Q: What is the target, and what are the starting sequences?

A: It is a bacterial plasmid stabilization system protein, and the site spans a strand near its N-terminus and the neighboring helices.

Q: So the target is: MDYKIIWSPEALEDIDAIGEYIARDSAFYAESTVNKIYETPQSLIHFPKSGRVVPEIGDAAIRELYVFQYRLIYEIKGKEIYILTVIHGKRLLDKDQI

And the starting design, an 86-residue minibinder, is: MKPPRIYLQVSRDGIKLIGAKYGKDEEKAKKMGEKALEKVKEKVKEPTLESKIKALEEVLKEYSGEEDEATRKALRSAIRMARALQ

This is the structural model for those sequences.
Amino acid sequence: MDYKIIWSPEALEDIDAIGEYIARDSAFYAESTVNKIYETPQSLIHFPKSGRVVPEIGDAAIRELYVFQYRLIYEIKGKEIYILTVIHGKRLLDKDQI
Amino acid sequence: MKPPRIYLQVSRDGIKLIGAKYGKDEEKAKKMGEKALEKVKEKVKEPTLESKIKALEEVLKEYSGEEDEATRKALRSAIRMARALQ
């Protein structure tokens, strides 16, 4: 009874931008952060509802995990988990973005 | 003008091209990604993450030119993703 994780191109682009931003100060921290972002959602395969509902959206299917100061936003659609975007924790998710 | 971008995903089920973006060259970037993915699939010997990583690393070595940067970036990202799955 395993879910499948599907990364969106937007989420991968967000990860690249985060890594590039951090790398201005530390290549090591950039690599560690990027790796953690890839790793963290793997638990969703077994526990899809472990993320909190995104409060500014209020839809039970749209949830988030925190990775350091970043919000990894995902959507549960049947047996698939779409990683929609990764944003800084101080940013609000724009409904038009998803 | 933004450079072309190629996006690969590695999972336990396989390796997929999930998109290509930016500018008038999106179709060219997609074809470059499909060609690289085909090479990787030819080199995967077993349905394991370790075999997929090895295949990705071998194919990465074939892309050494300046025009290959988008492909190299996609392959490096796929390798990082696969390692995070282990």
């Amino acid at each position: 009874m395993d879910y499948k994780i599907i990364w969106s191109p937007e989420a991968l682009e967000d990860i690249d931008a985060i890594g590039e931003y951090i790398a201005r100060d530390s290549a090591f921290y950039a690599e560690s952060t990027v790796n953690k972002i890839y790793e963290t959602p793997q638990s969703l395969i077994h526990f899809p509802k472990s993320g909190r509902v995104v409060p500014e959206i209020g839809d039970a299917a749209i949830r988030e995990l925190y990775v350091f100061q970043y919000r990894l936003i995902y959507e549960i659609k049947g047996k698939e988990i779409y990683i929609l975007t990764v944003i800084h924790g101080k940013r609000l998710l724009d409904k038009d973005q998803i | 003008m933004k450079p072309p971008r190629i996006y690969l995903q590695v999972s336990r089920d396989g390796i997929k091209l999930i998109g290509a973006k930016y500018g008038k060259d999106e179709e060219k970037a997609k074809k470059m990604g499909e060609k690289a993915l085909e090479k990787v699939k030819e080199k995967v010997k077993e349905p394991t993450l370790e075999s997929k990583i090895k295949a990705l690393e071998e194919v990465l070595k074939e892309y050494s030119g300046e025009e290959d940067e988008a492909t190299r970036k996609a392959l490096r990202s796929a390798i990082r993703m696969a390692r995070a799955l282990q």

How do they meet?

A: The binder's strands face the target from Lys4 to Asp16, while its third helix lies against target Trp7, Val34, Tyr38 and Gln42. Every structure and binding verdict here comes from computation, and none from experiment.

Q: The first step is M81F, in the binder's third helix. What happens?

A: Predicted affinity falls sharply. Binder Met81 nestles against target Trp7 and Tyr38, whereas the phenylalanine variant cannot be placed reliably. A rigid ring may fit poorly where a flexible chain sits. The starting design remains the current lead.

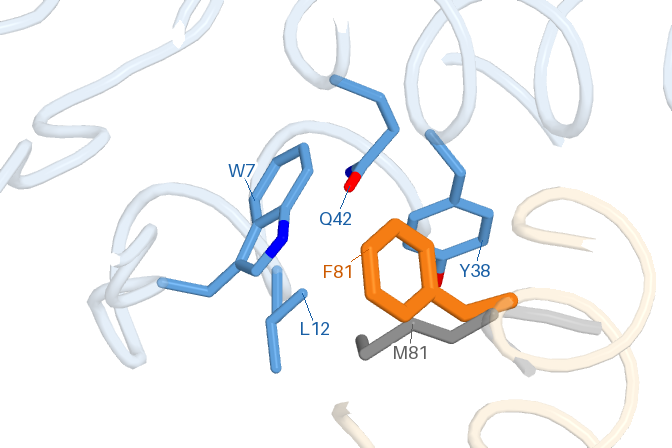
M81F is overlaid on the earlier pose, with the old side chain gray, the new one orange, and target Trp7, Leu12, Tyr38 and Gln42 blue. The close-ups each come from a single predicted structure, whose polar contacts are dashed; a bond that most other predictions lack is treated as absent in the text.

Q: What about K21I, on the binder's second strand?

A: It is predicted to diminish binding greatly. Binder Lys21 forms a salt bridge with target Glu13, and with isoleucine no dependable complex emerges. Losing that charge pair is a plausible cause.

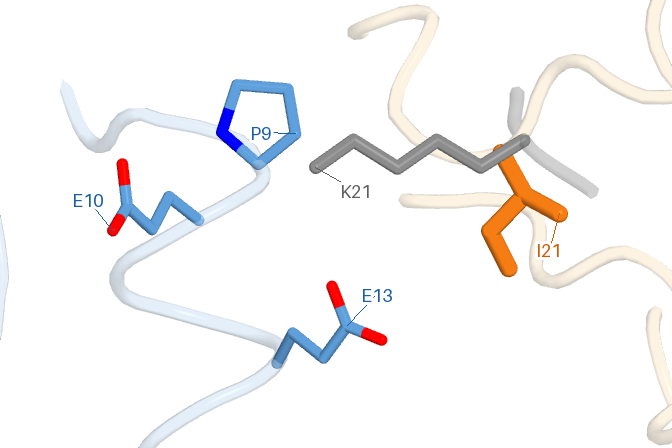
K21I is overlaid on the earlier pose beside target Pro9, Glu10 and Glu13.

Q: And Y7T, on the first strand?

A: This mutation is predicted to be strongly deleterious. Binder Tyr7 spreads across target Pro9, Leu12 and Glu13, while the variant's placement is uncertain. Threonine suits strands, but is probably too small to cover that patch.

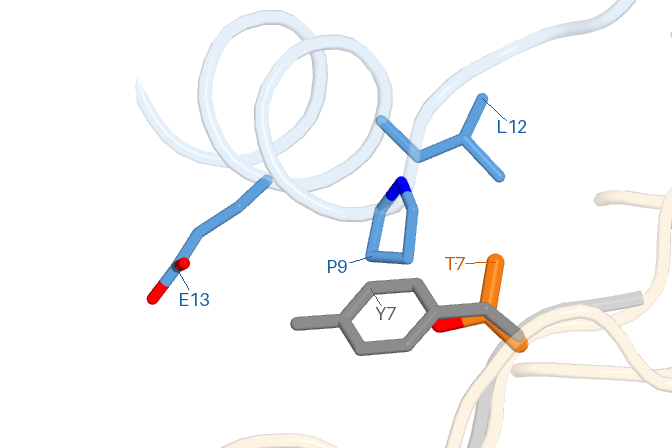
Y7T is superimposed on the earlier pose near target Pro9, Leu12 and Glu13.

Q: How does M81I fare?

A: Predicted affinity falls steeply. Methionine's contacts with target Trp7 and Tyr38 give way to an unreliable docking arrangement. Isoleucine is also hydrophobic, so its shorter, branched shape may be the problem.

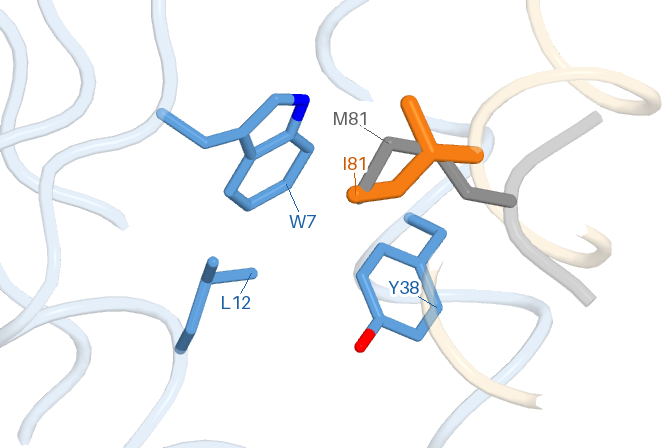
M81I is shown with target Trp7, Leu12 and Tyr38.

Q: And M81S?

A: It is predicted to diminish binding severely, again leaving no trustworthy complex. Small, polar serine probably cannot span target Trp7 and Tyr38. Together, the substitutions here suggest a need for methionine's combination of reach, flexibility and nonpolar surface.

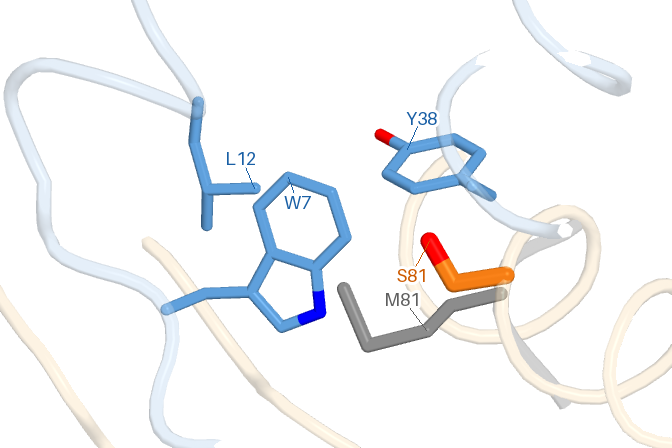
M81S is overlaid on the earlier pose with target Trp7, Leu12 and Tyr38.

Q: What does R12E do, in the loop after the first strand?

A: Predicted affinity rises, and this becomes the current lead. Neither arginine nor glutamate touches the target consistently. Elsewhere, binder Ala84 gains contact with target Asn35, and binder Met81 loses contact with target Trp7. The charge reversal might act indirectly, but the contacts do not explain the gain.

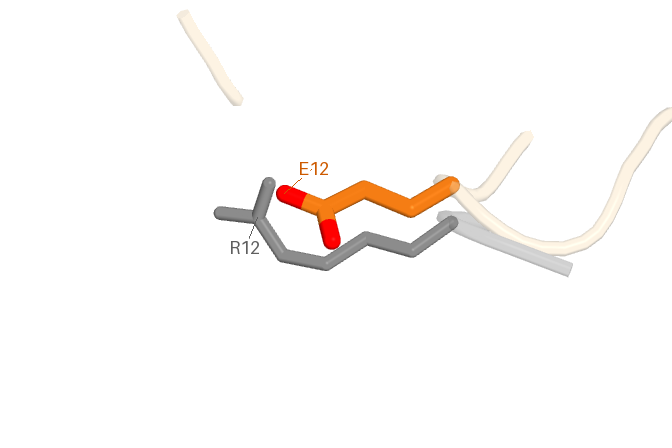
R12E is shown with no target residue close enough to draw.

Q: With R12E carried forward, what comes of S11T, on the first strand?

A: It is predicted to be highly deleterious. Neither side chain has a lasting target contact. Binder Tyr7 gains a hydrogen bond to target Glu13, and binder Met81 touches target Trp7 again, so the contacts leave this loss unexplained.

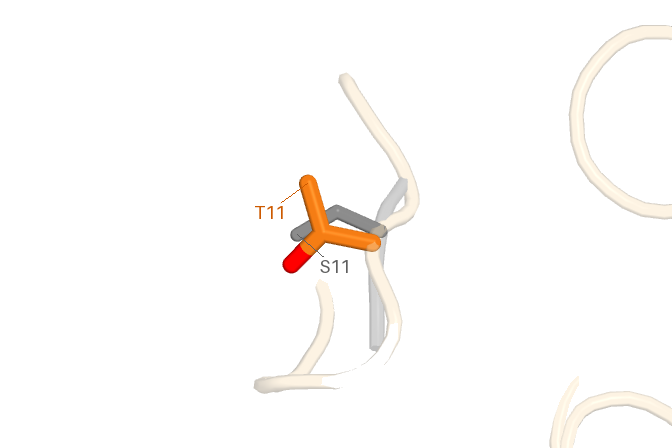
S11T is shown without any target residue in drawing range.

Q: What about Y7H?

A: Predicted affinity falls a long way. Histidine keeps contact with target Leu12 and Glu13 and hydrogen-bonds to the latter, but gives up target Pro9. Binder Met81 regains target Trp7, while binder Ala84 loses target Asn35. As with threonine, the likely lesson is that tyrosine's broad coverage matters, and an added hydrogen bond need not compensate.

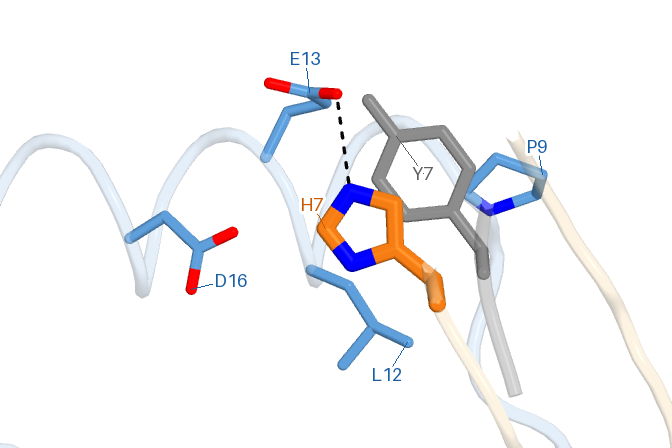
Y7H appears with target Pro9, Leu12, Glu13 and Asp16.

Q: How does I18F turn out, on the second strand?

A: It is predicted to diminish binding drastically. In the current lead, binder Ile18 rests against target Trp7, Ser8, Pro9 and Leu12. The variant finds no convincing fit, perhaps because the larger ring crowds that surface.

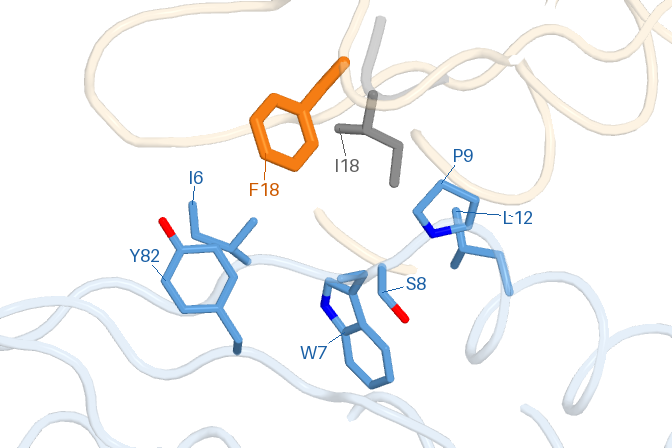
I18F is shown among target Ile6, Trp7, Ser8, Pro9, Leu12 and Tyr82.

Q: The next step is S77Q, in the third helix. What follows?

A: It is predicted to boost binding, and joins R12E in the current lead. Binder Ser77 hydrogen-bonds to target Tyr38, whereas glutamine only grazes target Leu12 and Tyr38. Meanwhile, target Trp7 gains contact with binder Met81 and loses it with binder Ile18. The benefit may come from this rearrangement, since glutamine's own light contacts hardly account for it.

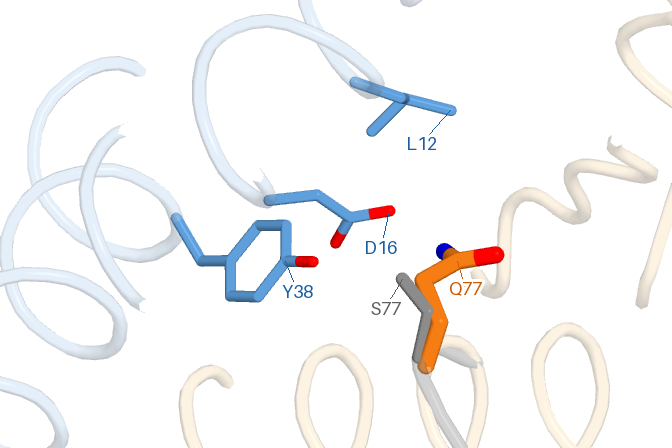
S77Q is shown near target Leu12, Asp16 and Tyr38.

Q: And L8R, on the first strand?

A: Predicted affinity falls heavily. Binder Leu8 only brushes target Leu12, yet the arginine variant has no well-defined position on the target. So slight a contact explains little, and the new charge may instead disturb the binder's own fold.

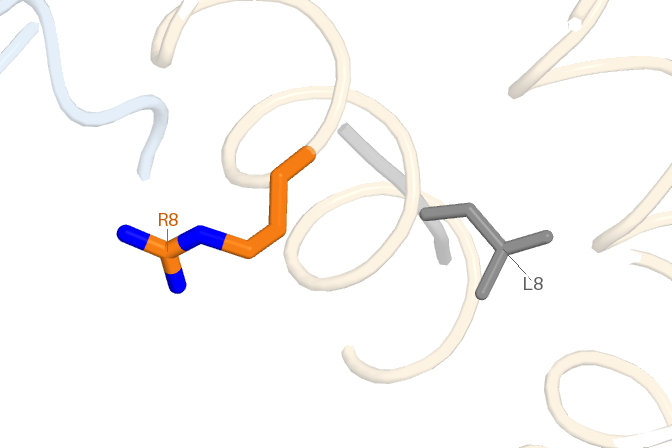
L8R is overlaid on the earlier pose, with no target residue near enough to draw.

Q: What does L85M do, at the end of the third helix?

A: It is predicted to be roughly neutral, so leucine stays. Binder Leu85 leans on target Gln42, which methionine only skims. New contacts join binder Gln9 to target Ile6, binder Met81 to target Leu12, and binder Ala84 to target Glu39. However, binder Gln9 loses its hydrogen bond to the backbone of target Ile5, and binder Ile18 loses target Ser8 and Leu12. These changes may cancel out.

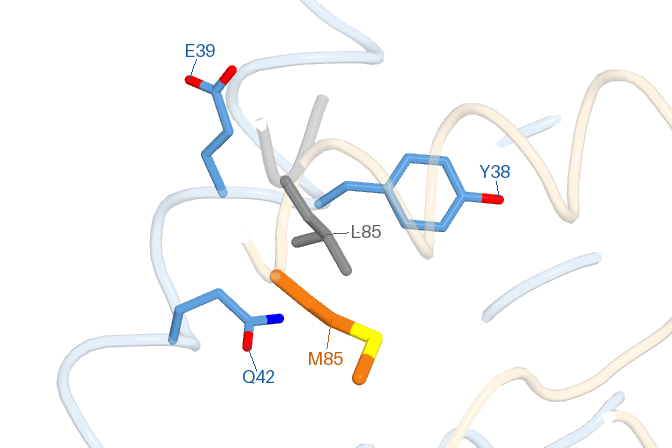
L85M appears beside target Tyr38, Glu39 and Gln42.

Q: What about Q77E?

A: This mutation is predicted to be strongly deleterious. Glutamine sits lightly against target Leu12 and Tyr38, while the similarly sized glutamate brings a negative charge close to target Asp16, making repulsion the likely cause. Binder Lys73 gains a salt bridge to that aspartate, and binder Ile18 trades target Ser8 and Pro9 for Trp7, but neither change rescues the variant.

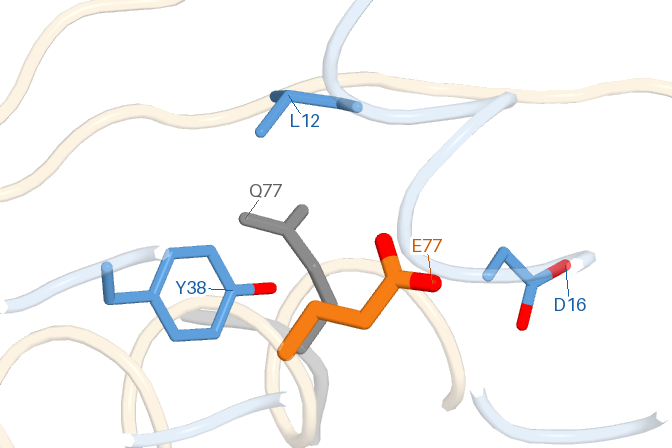
Q77E is shown with target Leu12, Asp16 and Tyr38.

Q: How does Q9F fare, on the first strand?

A: It is predicted to diminish binding greatly. Binder Gln9 hydrogen-bonds to the backbone of target Ile5 and Trp7 and also lies against that tryptophan. With phenylalanine, the bound arrangement becomes uncertain. An amide can satisfy a strand's exposed backbone groups as a phenyl ring cannot, which probably explains the loss.

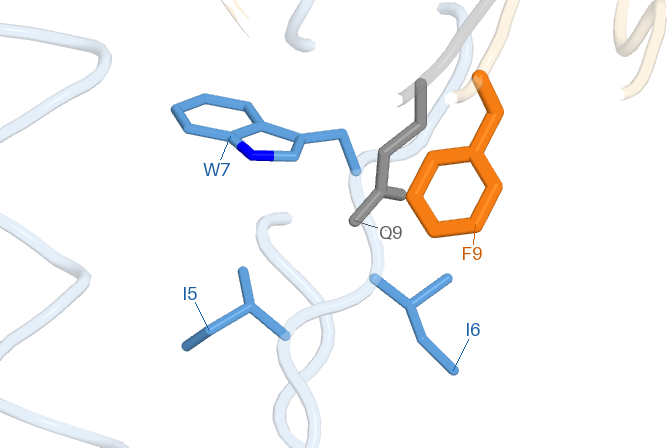
Q9F is shown alongside target Ile5, Ile6 and Trp7.

Q: And K16E, on the second strand?

A: It is predicted to be beneficial, and enters the current lead. Binder Lys16 has no consistent target partner, but glutamate forms a salt bridge with target Lys4, which loses its bridge to binder Asp13. Binder Tyr7 also gains a hydrogen bond to target Glu13, and binder Ile18 shifts from target Ser8 and Pro9 to Trp7. Replacing a like charge with an opposite one near target Lys4 plausibly drives the gain.

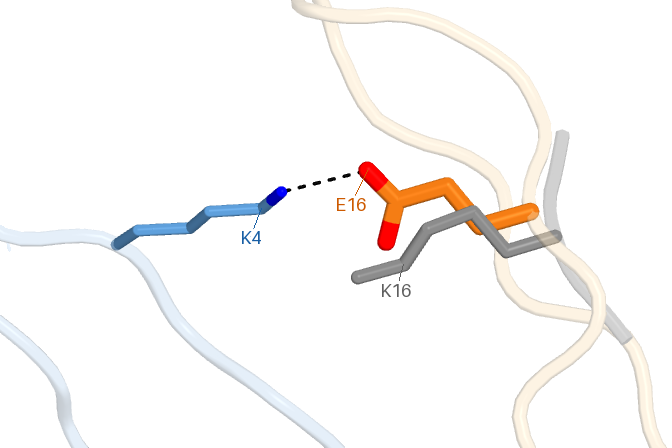
K16E is shown with target Lys4.

Q: What happens with A84L, in the third helix?

A: Predicted affinity falls sharply, so alanine stays. Binder Ala84 touches target Asn35 and Tyr38, and leucine adds target Glu39. Binder Asp13 regains its bridge to target Lys4, binder Lys21 gains contact with target Glu13, and binder Ile18 trades target Trp7 for Pro9. Binder Tyr7 loses both target Pro9 and its hydrogen bond to target Glu13. The extra bulk may nudge the binder out of its fit elsewhere.

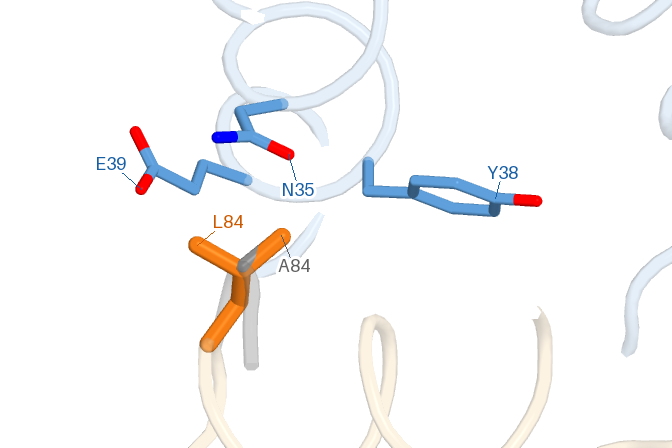
A84L appears near target Asn35, Tyr38 and Glu39.

Q: Which design comes out best overall?

A: The one carrying R12E, K16E and S77Q. Its predicted affinity is far above the starting design's, and its interface is modelled with confidence. Its sequence is: MKPPRIYLQVSEDGIELIGAKYGKDEEKAKKMGEKALEKVKEKVKEPTLESKIKALEEVLKEYSGEEDEATRKALRQAIRMARALQ

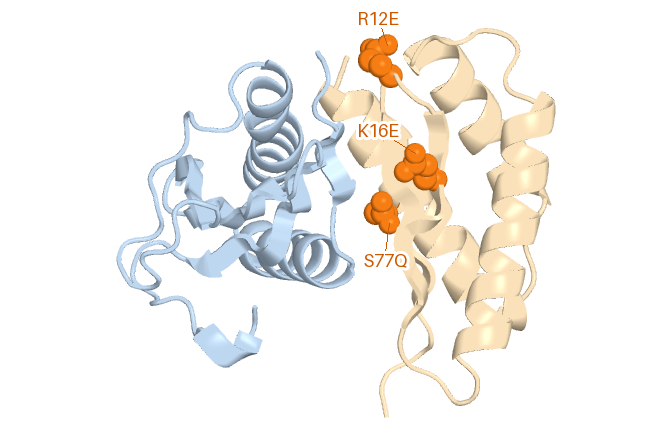
The final complex shows the target in pale blue and the binder in pale orange, with side chains changed by R12E, K16E and S77Q as orange spheres.

Q: What does this target want from a binder?

A: On the binder's strands, the predictions favor a broad aromatic, Tyr7, over target Pro9, Leu12 and Glu13, an amide, Gln9, along the target's strand backbone, and a compact hydrophobe, Ile18, against target Trp7 and Leu12. On its helix, they favor flexible Met81 against target Trp7 and Tyr38, small Ala84 by target Asn35, and uncharged Gln77. Binder Arg80, never varied, covers target Val34 and Tyr38, while leucine and methionine serve about equally at binder position 85.

Around this core, they favor complementary charges, with binder Glu16 meeting target Lys4 and the untested binder Arg5 meeting target Asp16. They also prefer binder Lys21 to isoleucine, although it ends up against target Pro9 without its original salt bridge.

They disfavor extra bulk at binder positions 18 and 84, smaller side chains at 7, and an acid at 77. Even positions with little or no target contact matter, with binder Leu8, Ser11 and Glu12 each favored over the alternative tried.